Substitutions in a minibinder against a stress-response A/B barrel protein

The target was a stress-response A/B barrel domain-containing protein from Verrucomicrobiales, possibly just one domain of it. The site was a helical stretch and the neighbouring strand, offering both nonpolar side chains and backbone groups for hydrogen bonding.

Target sequence: MKNKYPLAQSLFILVMSFSLAVAHSEESKKATDAKLHQIGLVWLKDAGDEETRQKVIDAVHEFGRAIPEVKSAVVGTSAGQESPYLDTSYDLCFILTFEDEESRQRYNEHPVHQKAAQEVFLPLSEKLQFYLFVSQ

Starting 74-residue binder: MSEEERIKAALAEAEKELEEIAENAGDEEDKEEAKRLAKLARDLRSNDDGNIHQYQMAYNLAQSFIKKVAKEEQ

In silico complex, binder last:
């Protein structure tokens, strides 16, 4: 947490959104509809074990169900398309949607997430990869 | 020093602090959680295929818990 500078991005976004929200109702709705999304890619230690895969899937669904800041949680396996343009090396992919970075940090600190990170994601994964993006 | 090496070193320091809590905390639940988090940090640091995202996640878990214990002592 101390080594992250999400505040600079949040502050920049907040300043831009605040100005637009005051000026226009429809653009205010569009600005408040702008959301933060976290993509997670999971490579499992026991790739191919259905029970292990299901534990991760269940954990992500629990984030969506139990953590108010998680506005949407989508999780699944690779679609199976083989192509040189697609990286299909991961076992699972999930996308979580938050209102903003403050919400994502509350998710990070939420007991449901901390328990899953500790009991599911870290012990069962060979590799984890995260990306963060803002929808337009 | 790479960012990965930096986070691994920070995780090692957090592991030592967790071990101290595991030994000295008055609250049994805190002792057990400290032990679990220290083991996670130790196992992860010895994993040849681990990466910065895993180290960061474990570090964040450790820091969140250490902060919680510090608040309880106030």
């Amino acid at each position: 947490m101390k080594n992250k500078y999400p505040l600079a991005q949040s502050l920049f976004i907040l300043v831009m959104s605040f100005s637009l929200a005051v000026a226009h109702s429809e653009e205010s709705k569009k600005a408040t509809d702008a959301k933060l999304h976290q993509i997670g890619l999971v490579w499992l230690k026991d790739a191919g074990d259905e029970e292990t895969r299901q534990k991760v899937i269940d954990a992500v669904h629990e984030f969506g169900r139990a953590i108010p800041e998680v506005k949407s949680a989508v999780v699944g396996t690779s679609a199976g398309q083989e192509s040189p343009y697609l990286d299909t090396s991961y076992d699972l992919c999930f996308i979580l949607t938050f209102e903003d970075e403050e919400s994502r940090q509350r998710y990070n600190e939420h007991p449901v997430h901390q328990k899953a990170a500790q009991e599911v994601f870290l012990p069962l994964s060979e590799k984890l990869q995260f990306y963060l993006f803002v929808s337009q | 020093m790479s960012e990965e090496e930096r986070i691994k070193a920070a995780l090692a320091e957090a592991e030592k602090e967790l071990e101290e809590i595991a030994e000295n905390a008055g609250d049994e639940e805190d002792k057990e959680e400290a032990k679990r988090l220290a083991k996670l940090a130790r196992d992860l640091r010895s994993n040849d295929d681990g990466n910065i995202h895993q180290y960061q996640m474990a570090y964040n878990l450790a820091q969140s818990f250490i902060k919680k214990v510090a608040k309880e002592e106030q």

Nothing was measured: all structures and outcomes here came from prediction.

Initially, the binder's Leu37 and Leu40 (helix 2) and Met57 and Leu61 (helix 3) lay against the target's helical stretch, around Ala117, Gln118 and Leu122. Binder Asn51, His53 and Gln54 met the target strand, Glu126 to Phe130. Each candidate was built on the running best and compared with it.

The first candidate, Q56E, changed a helix 3 glutamine with no lasting target contact. Predicted affinity was about the same. The glutamate found no steady partner either, which probably explained why its charge mattered little, and it was not kept.

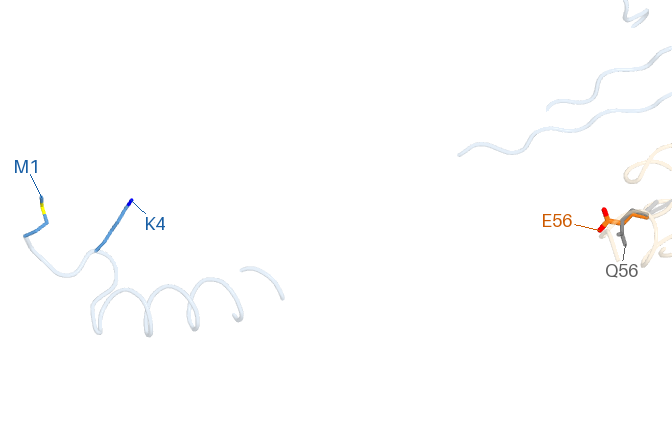
Q56E with target Met1 and Lys4, showing the old side chain in gray, the new one in orange and target residues in blue. Here and below, any dashes link polar atoms that lie close in one sampled model; the description keeps to bonds found in a majority of the models.

L61M replaced a helix 3 leucine that rested on target Gln114, Ala117 and Gln118. The modelled complex appeared less stable than the running best. It could not be positioned reliably, so the new contacts were unknown. Flexible methionine may have filled this spot less well than branched leucine.

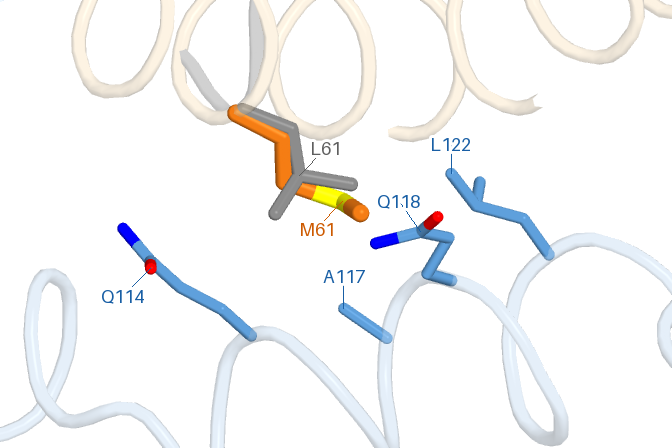
L61M laid onto the earlier design's pose, with target Gln114, Ala117, Gln118 and Leu122.

A58M changed a helix 3 alanine that only grazed target Leu122. This binder was predicted to bind more strongly than the running best. Met58 packed against Leu122, its longer nonpolar chain apparently spanning a gap that alanine had left. The substitution was carried forward.

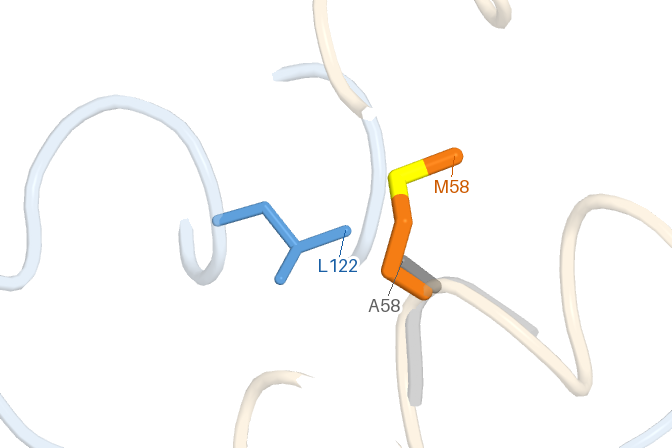
A58M beside target Leu122.

L44V altered a helix 2 leucine that also had only a marginal contact with Leu122. Predicted affinity was much higher. Val44 packed on Leu122, as did binder Leu40, and binder Asn47 gained a hydrogen bond to the backbone of target Glu126. The shorter side chain perhaps let helix 2 settle more snugly. The running best became A58M+L44V.

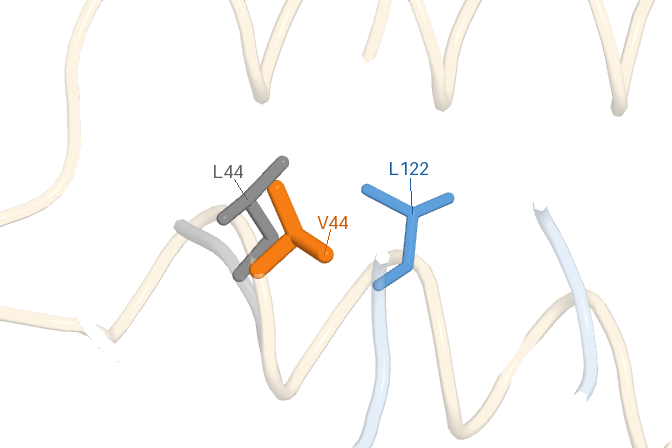
L44V beside target Leu122.

H53D replaced a helix 3 histidine that lay across target Leu128, Gln129 and Phe130 and hydrogen bonded to Gln129. The computed complex appeared less stable. Asp53 kept that bond and the Phe130 contact, and new hydrogen bonds formed to the strand, including one from Asp53 to the Phe130 backbone. However, its packing on Leu128 and Gln129 disappeared, as did a bond from binder Glu33 to target Gln118. The added polar contacts apparently could not make up for these losses.

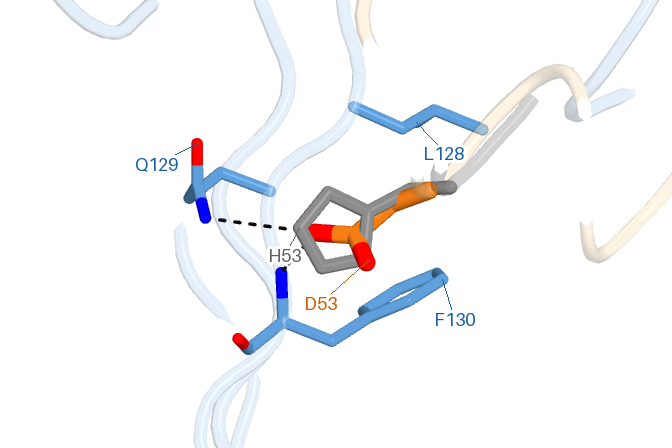
H53D with target Leu128, Gln129 and Phe130.

E15K reversed a charge on helix 1, at a position with no steady target contact. Binding was predicted to be weaker than for the running best. Lys15 stayed clear of the target too, and binder Gln54 gained a hydrogen bond to the Leu128 backbone, so the contacts did not explain the decline.

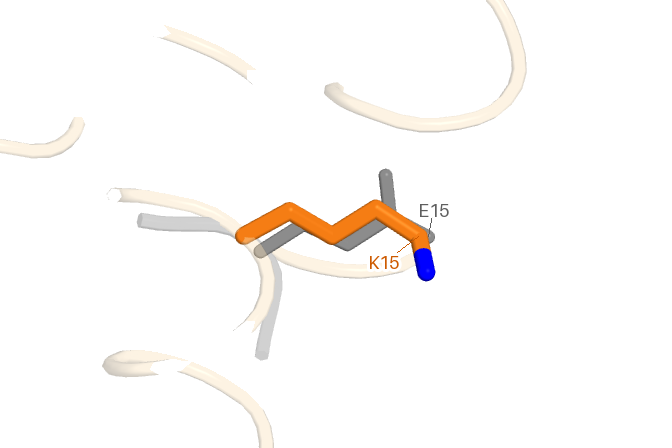
E15K, with no target residue near enough to draw.

A34G changed a helix 2 alanine that sat off the interface. Predicted affinity was lower. Gly34 made no regular contact either, but glycine favors helices less than alanine does and may have loosened this one.

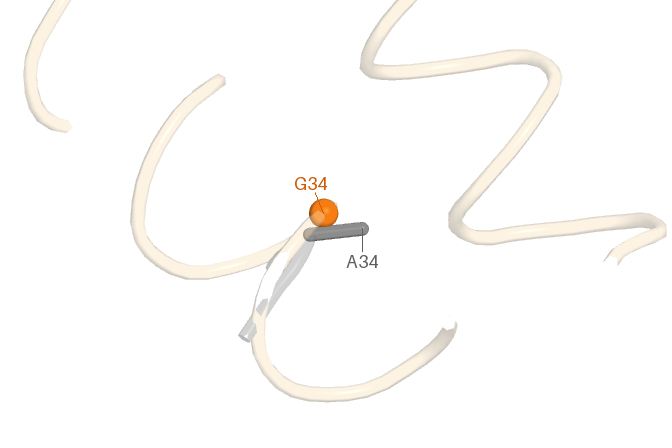
A34G, with no target residue within drawing range.

K67R exchanged a helix 3 lysine that had no consistent partner on the target. The modelled complex appeared about as stable as the running best. Arginine preserved the charge and likewise found no partner, and it was not adopted.

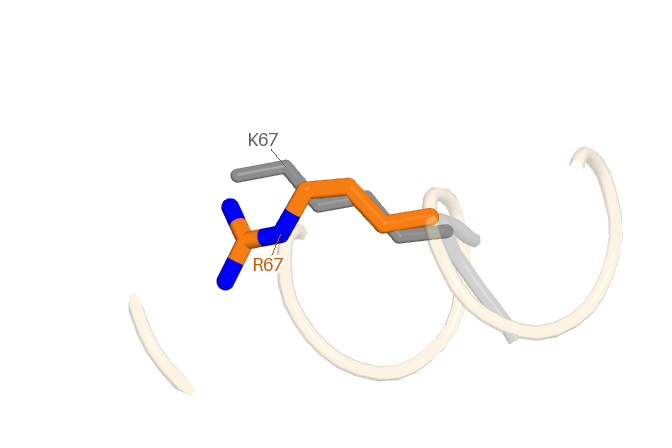
K67R, with no target residue close enough to show.

L40T replaced the helix 2 leucine that now touched target Gln118, Leu122 and Pro123. This binder was expected to bind far more weakly. Thr40 reached only Leu122, and the Glu33 bond to Gln118 was lost. Threonine was probably too short and polar to cover the same surface.

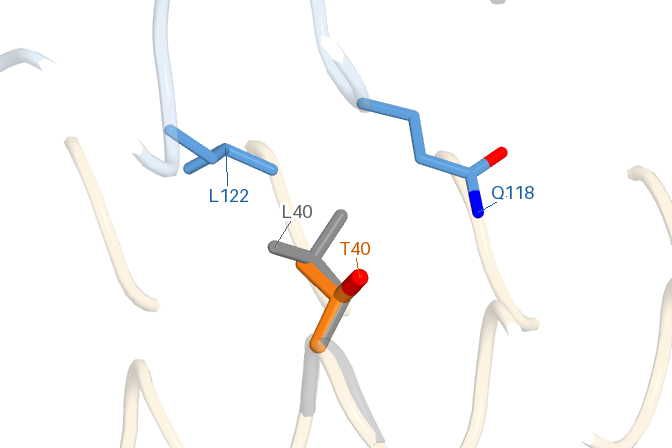
L40T with target Gln118 and Leu122, the old binder laid onto the new pose.

M58V substituted the methionine packed against Leu122. Predicted affinity fell steeply, and no dependable binding arrangement emerged. Valine is shorter and branches next to the backbone, so it may have lacked methionine's reach while fitting the helix poorly.

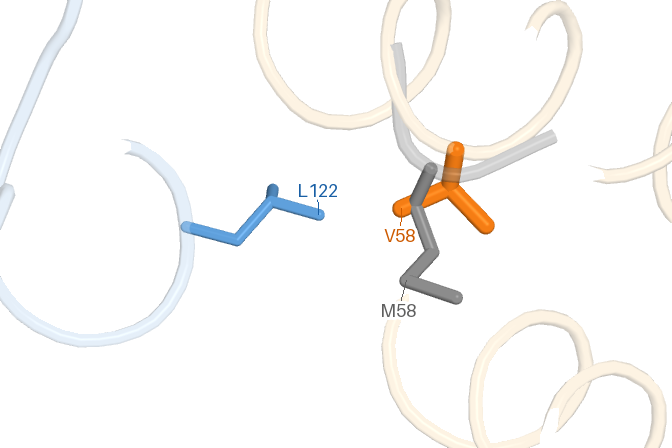
M58V beside target Leu122.

L40F returned to the leucine lying on Gln118, Leu122 and Pro123. The computed complex appeared much less stable than the running best. Its geometry was too uncertain to assign contacts, though a rigid aromatic ring may have been too bulky here.

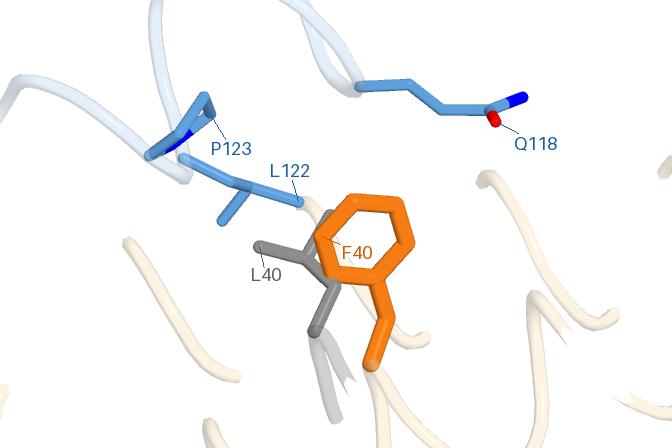
L40F with target Gln118, Leu122 and Pro123.

V44F changed the valine resting on Leu122. Binding was predicted to be far weaker, with no trustworthy placement on the target. Since valine had also outperformed leucine, this position seemed to have room for only a compact side chain.

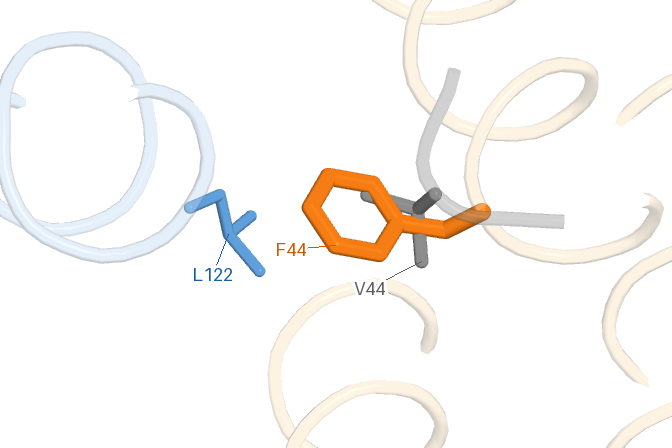
V44F beside target Leu122.

M58K again replaced the methionine contacting Leu122. Predicted affinity was much lower, and the binder's position was uncertain. Lysine is long and flexible like methionine, but its charged tip would probably be costly to bury beside a leucine.

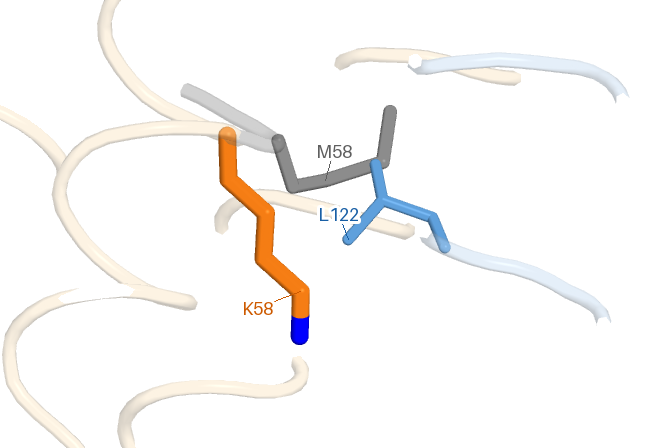
M58K beside target Leu122.

H53Y exchanged the histidine spanning Leu128, Gln129 and Phe130. The modelled complex appeared less stable than the running best. Tyr53 touched the same residues and still hydrogen bonded to Gln129, so the contacts offered no explanation. With aspartate also falling short, histidine's particular size may have mattered.

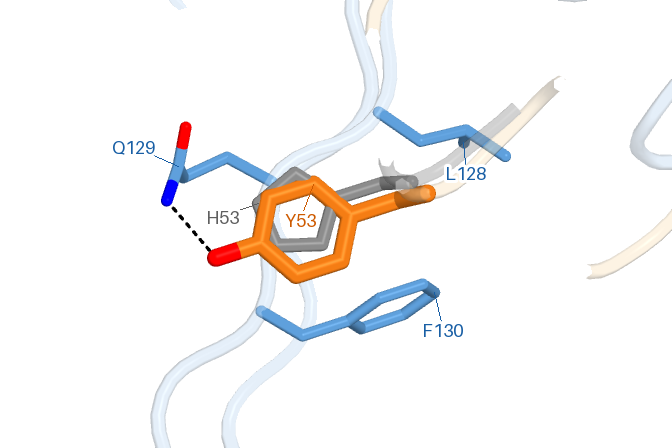
H53Y with target Leu128, Gln129 and Phe130.

L61A shortened the leucine that by now rested on Gln114 and Gln118. This binder was predicted to bind far more weakly. Ala61 touched only Gln118, and binder Arg36 took over from Glu33 in hydrogen bonding to that residue. Val44 lost Leu122 and binder Asp49 lost Glu126, suggesting that leucine's bulk had helped seat the wider interface.

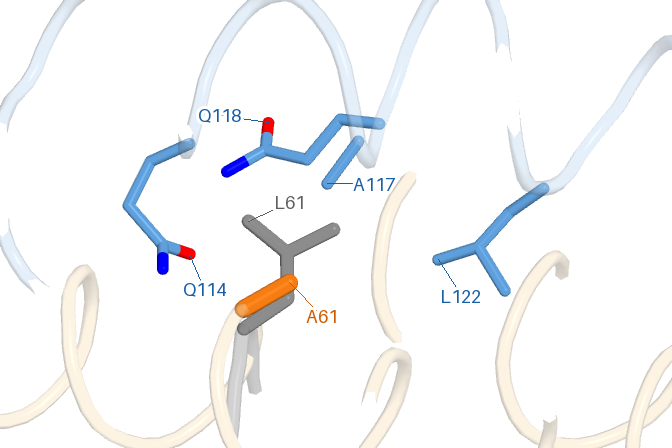
L61A with target Gln114, Ala117, Gln118 and Leu122.

M58L was another substitution of the methionine on Leu122. Predicted affinity dropped sharply. Leu58 still packed on Leu122, but Val44 no longer did. Nonpolar character was apparently insufficient: a slender, unbranched chain may have been what let both positions share Leu122.

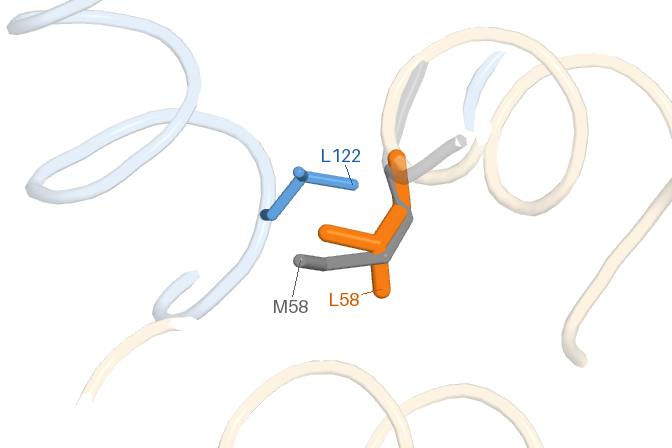
M58L beside target Leu122.

L40I swapped the leucine on Gln118, Leu122 and Pro123 for its isomer. The computed complex appeared far less stable. Ile40 retained Gln118 and Leu122 but missed Pro123. Together with the threonine and phenylalanine results, this suggested that leucine's exact shape mattered.

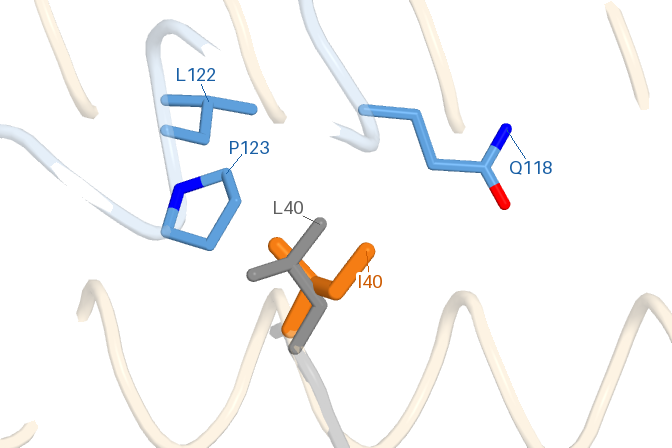
L40I with target Gln118, Leu122 and Pro123.

L61Y enlarged the leucine against Gln114 and Gln118. Binding was expected to be much weaker than for the running best. Tyr61 additionally reached Ala117 and Leu122, Arg36 replaced Glu33 as Gln118's hydrogen bond partner, and Gln54 bonded to the Leu128 backbone. But binder Leu37 lost Gln118 and Met57 lost Ala117, so the ring seemed to gain its contacts by displacing its neighbours.

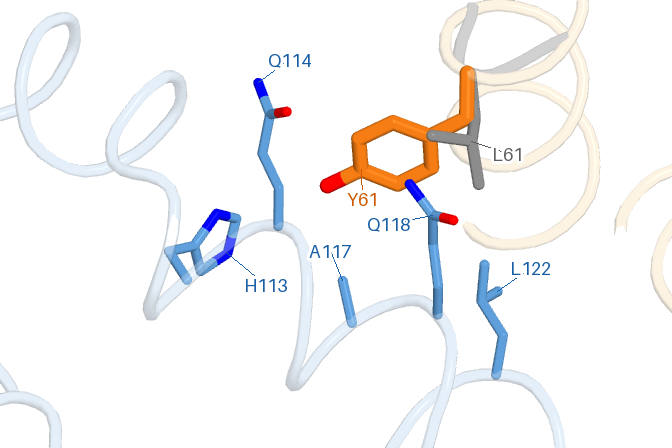
L61Y with target His113, Gln114, Ala117, Gln118 and Leu122, the old binder laid onto the new pose.

S64P changed a helix 3 serine that by then only brushed Gln114. Predicted affinity was about the same. Pro64 also skimmed Gln114, while the backbone of binder Asn60 gained a hydrogen bond to it. Proline usually disrupts helices, but was perhaps tolerated at the edge of the interface. It was not kept.

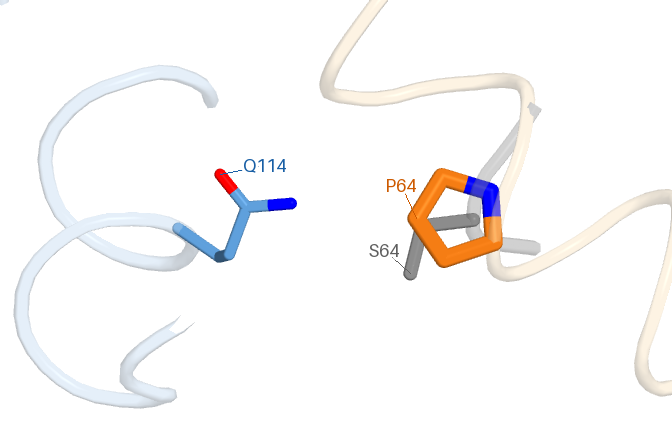
S64P with target Gln114, the old binder laid onto the new pose.

The best design overall was A58M+L44V, which was predicted to bind far better than the start and had a confidently modelled interface.

Final sequence: MSEEERIKAALAEAEKELEEIAENAGDEEDKEEAKRLAKLARDVRSNDDGNIHQYQMMYNLAQSFIKKVAKEEQ

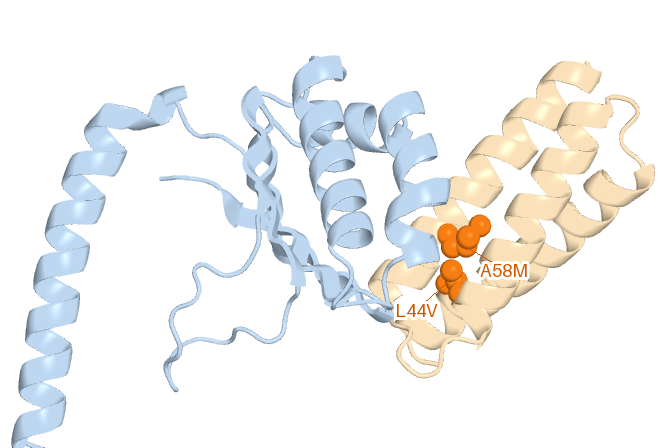
The final complex, with the target in pale blue, the binder in pale orange and the side chains differing from the start as orange spheres.

For this target, the predictions favored a closely fitted nonpolar cluster around Leu122: leucine at binder position 40, compact valine at 44 and unbranched methionine at 58. Leu61 against target Gln114 and Gln118 outperformed smaller, larger and more flexible replacements, and His53 was preferred along the strand. The final model also used binder Leu37 and Glu33 at Gln118, Met57 between the target's helix and strand, and hydrogen bonds from Asn47, Asn51 and Gln54 to the strand backbone, although none of these was substituted.

The predictions argued against aromatic rings at 40, 44 and 61, shorter or differently branched side chains at 40, and charge or branching at 58. Away from the interface, glycine at 34 and lysine at 15 were also disfavored. Throughout, side chains that fitted alongside their neighbours fared better than those that simply added contacts.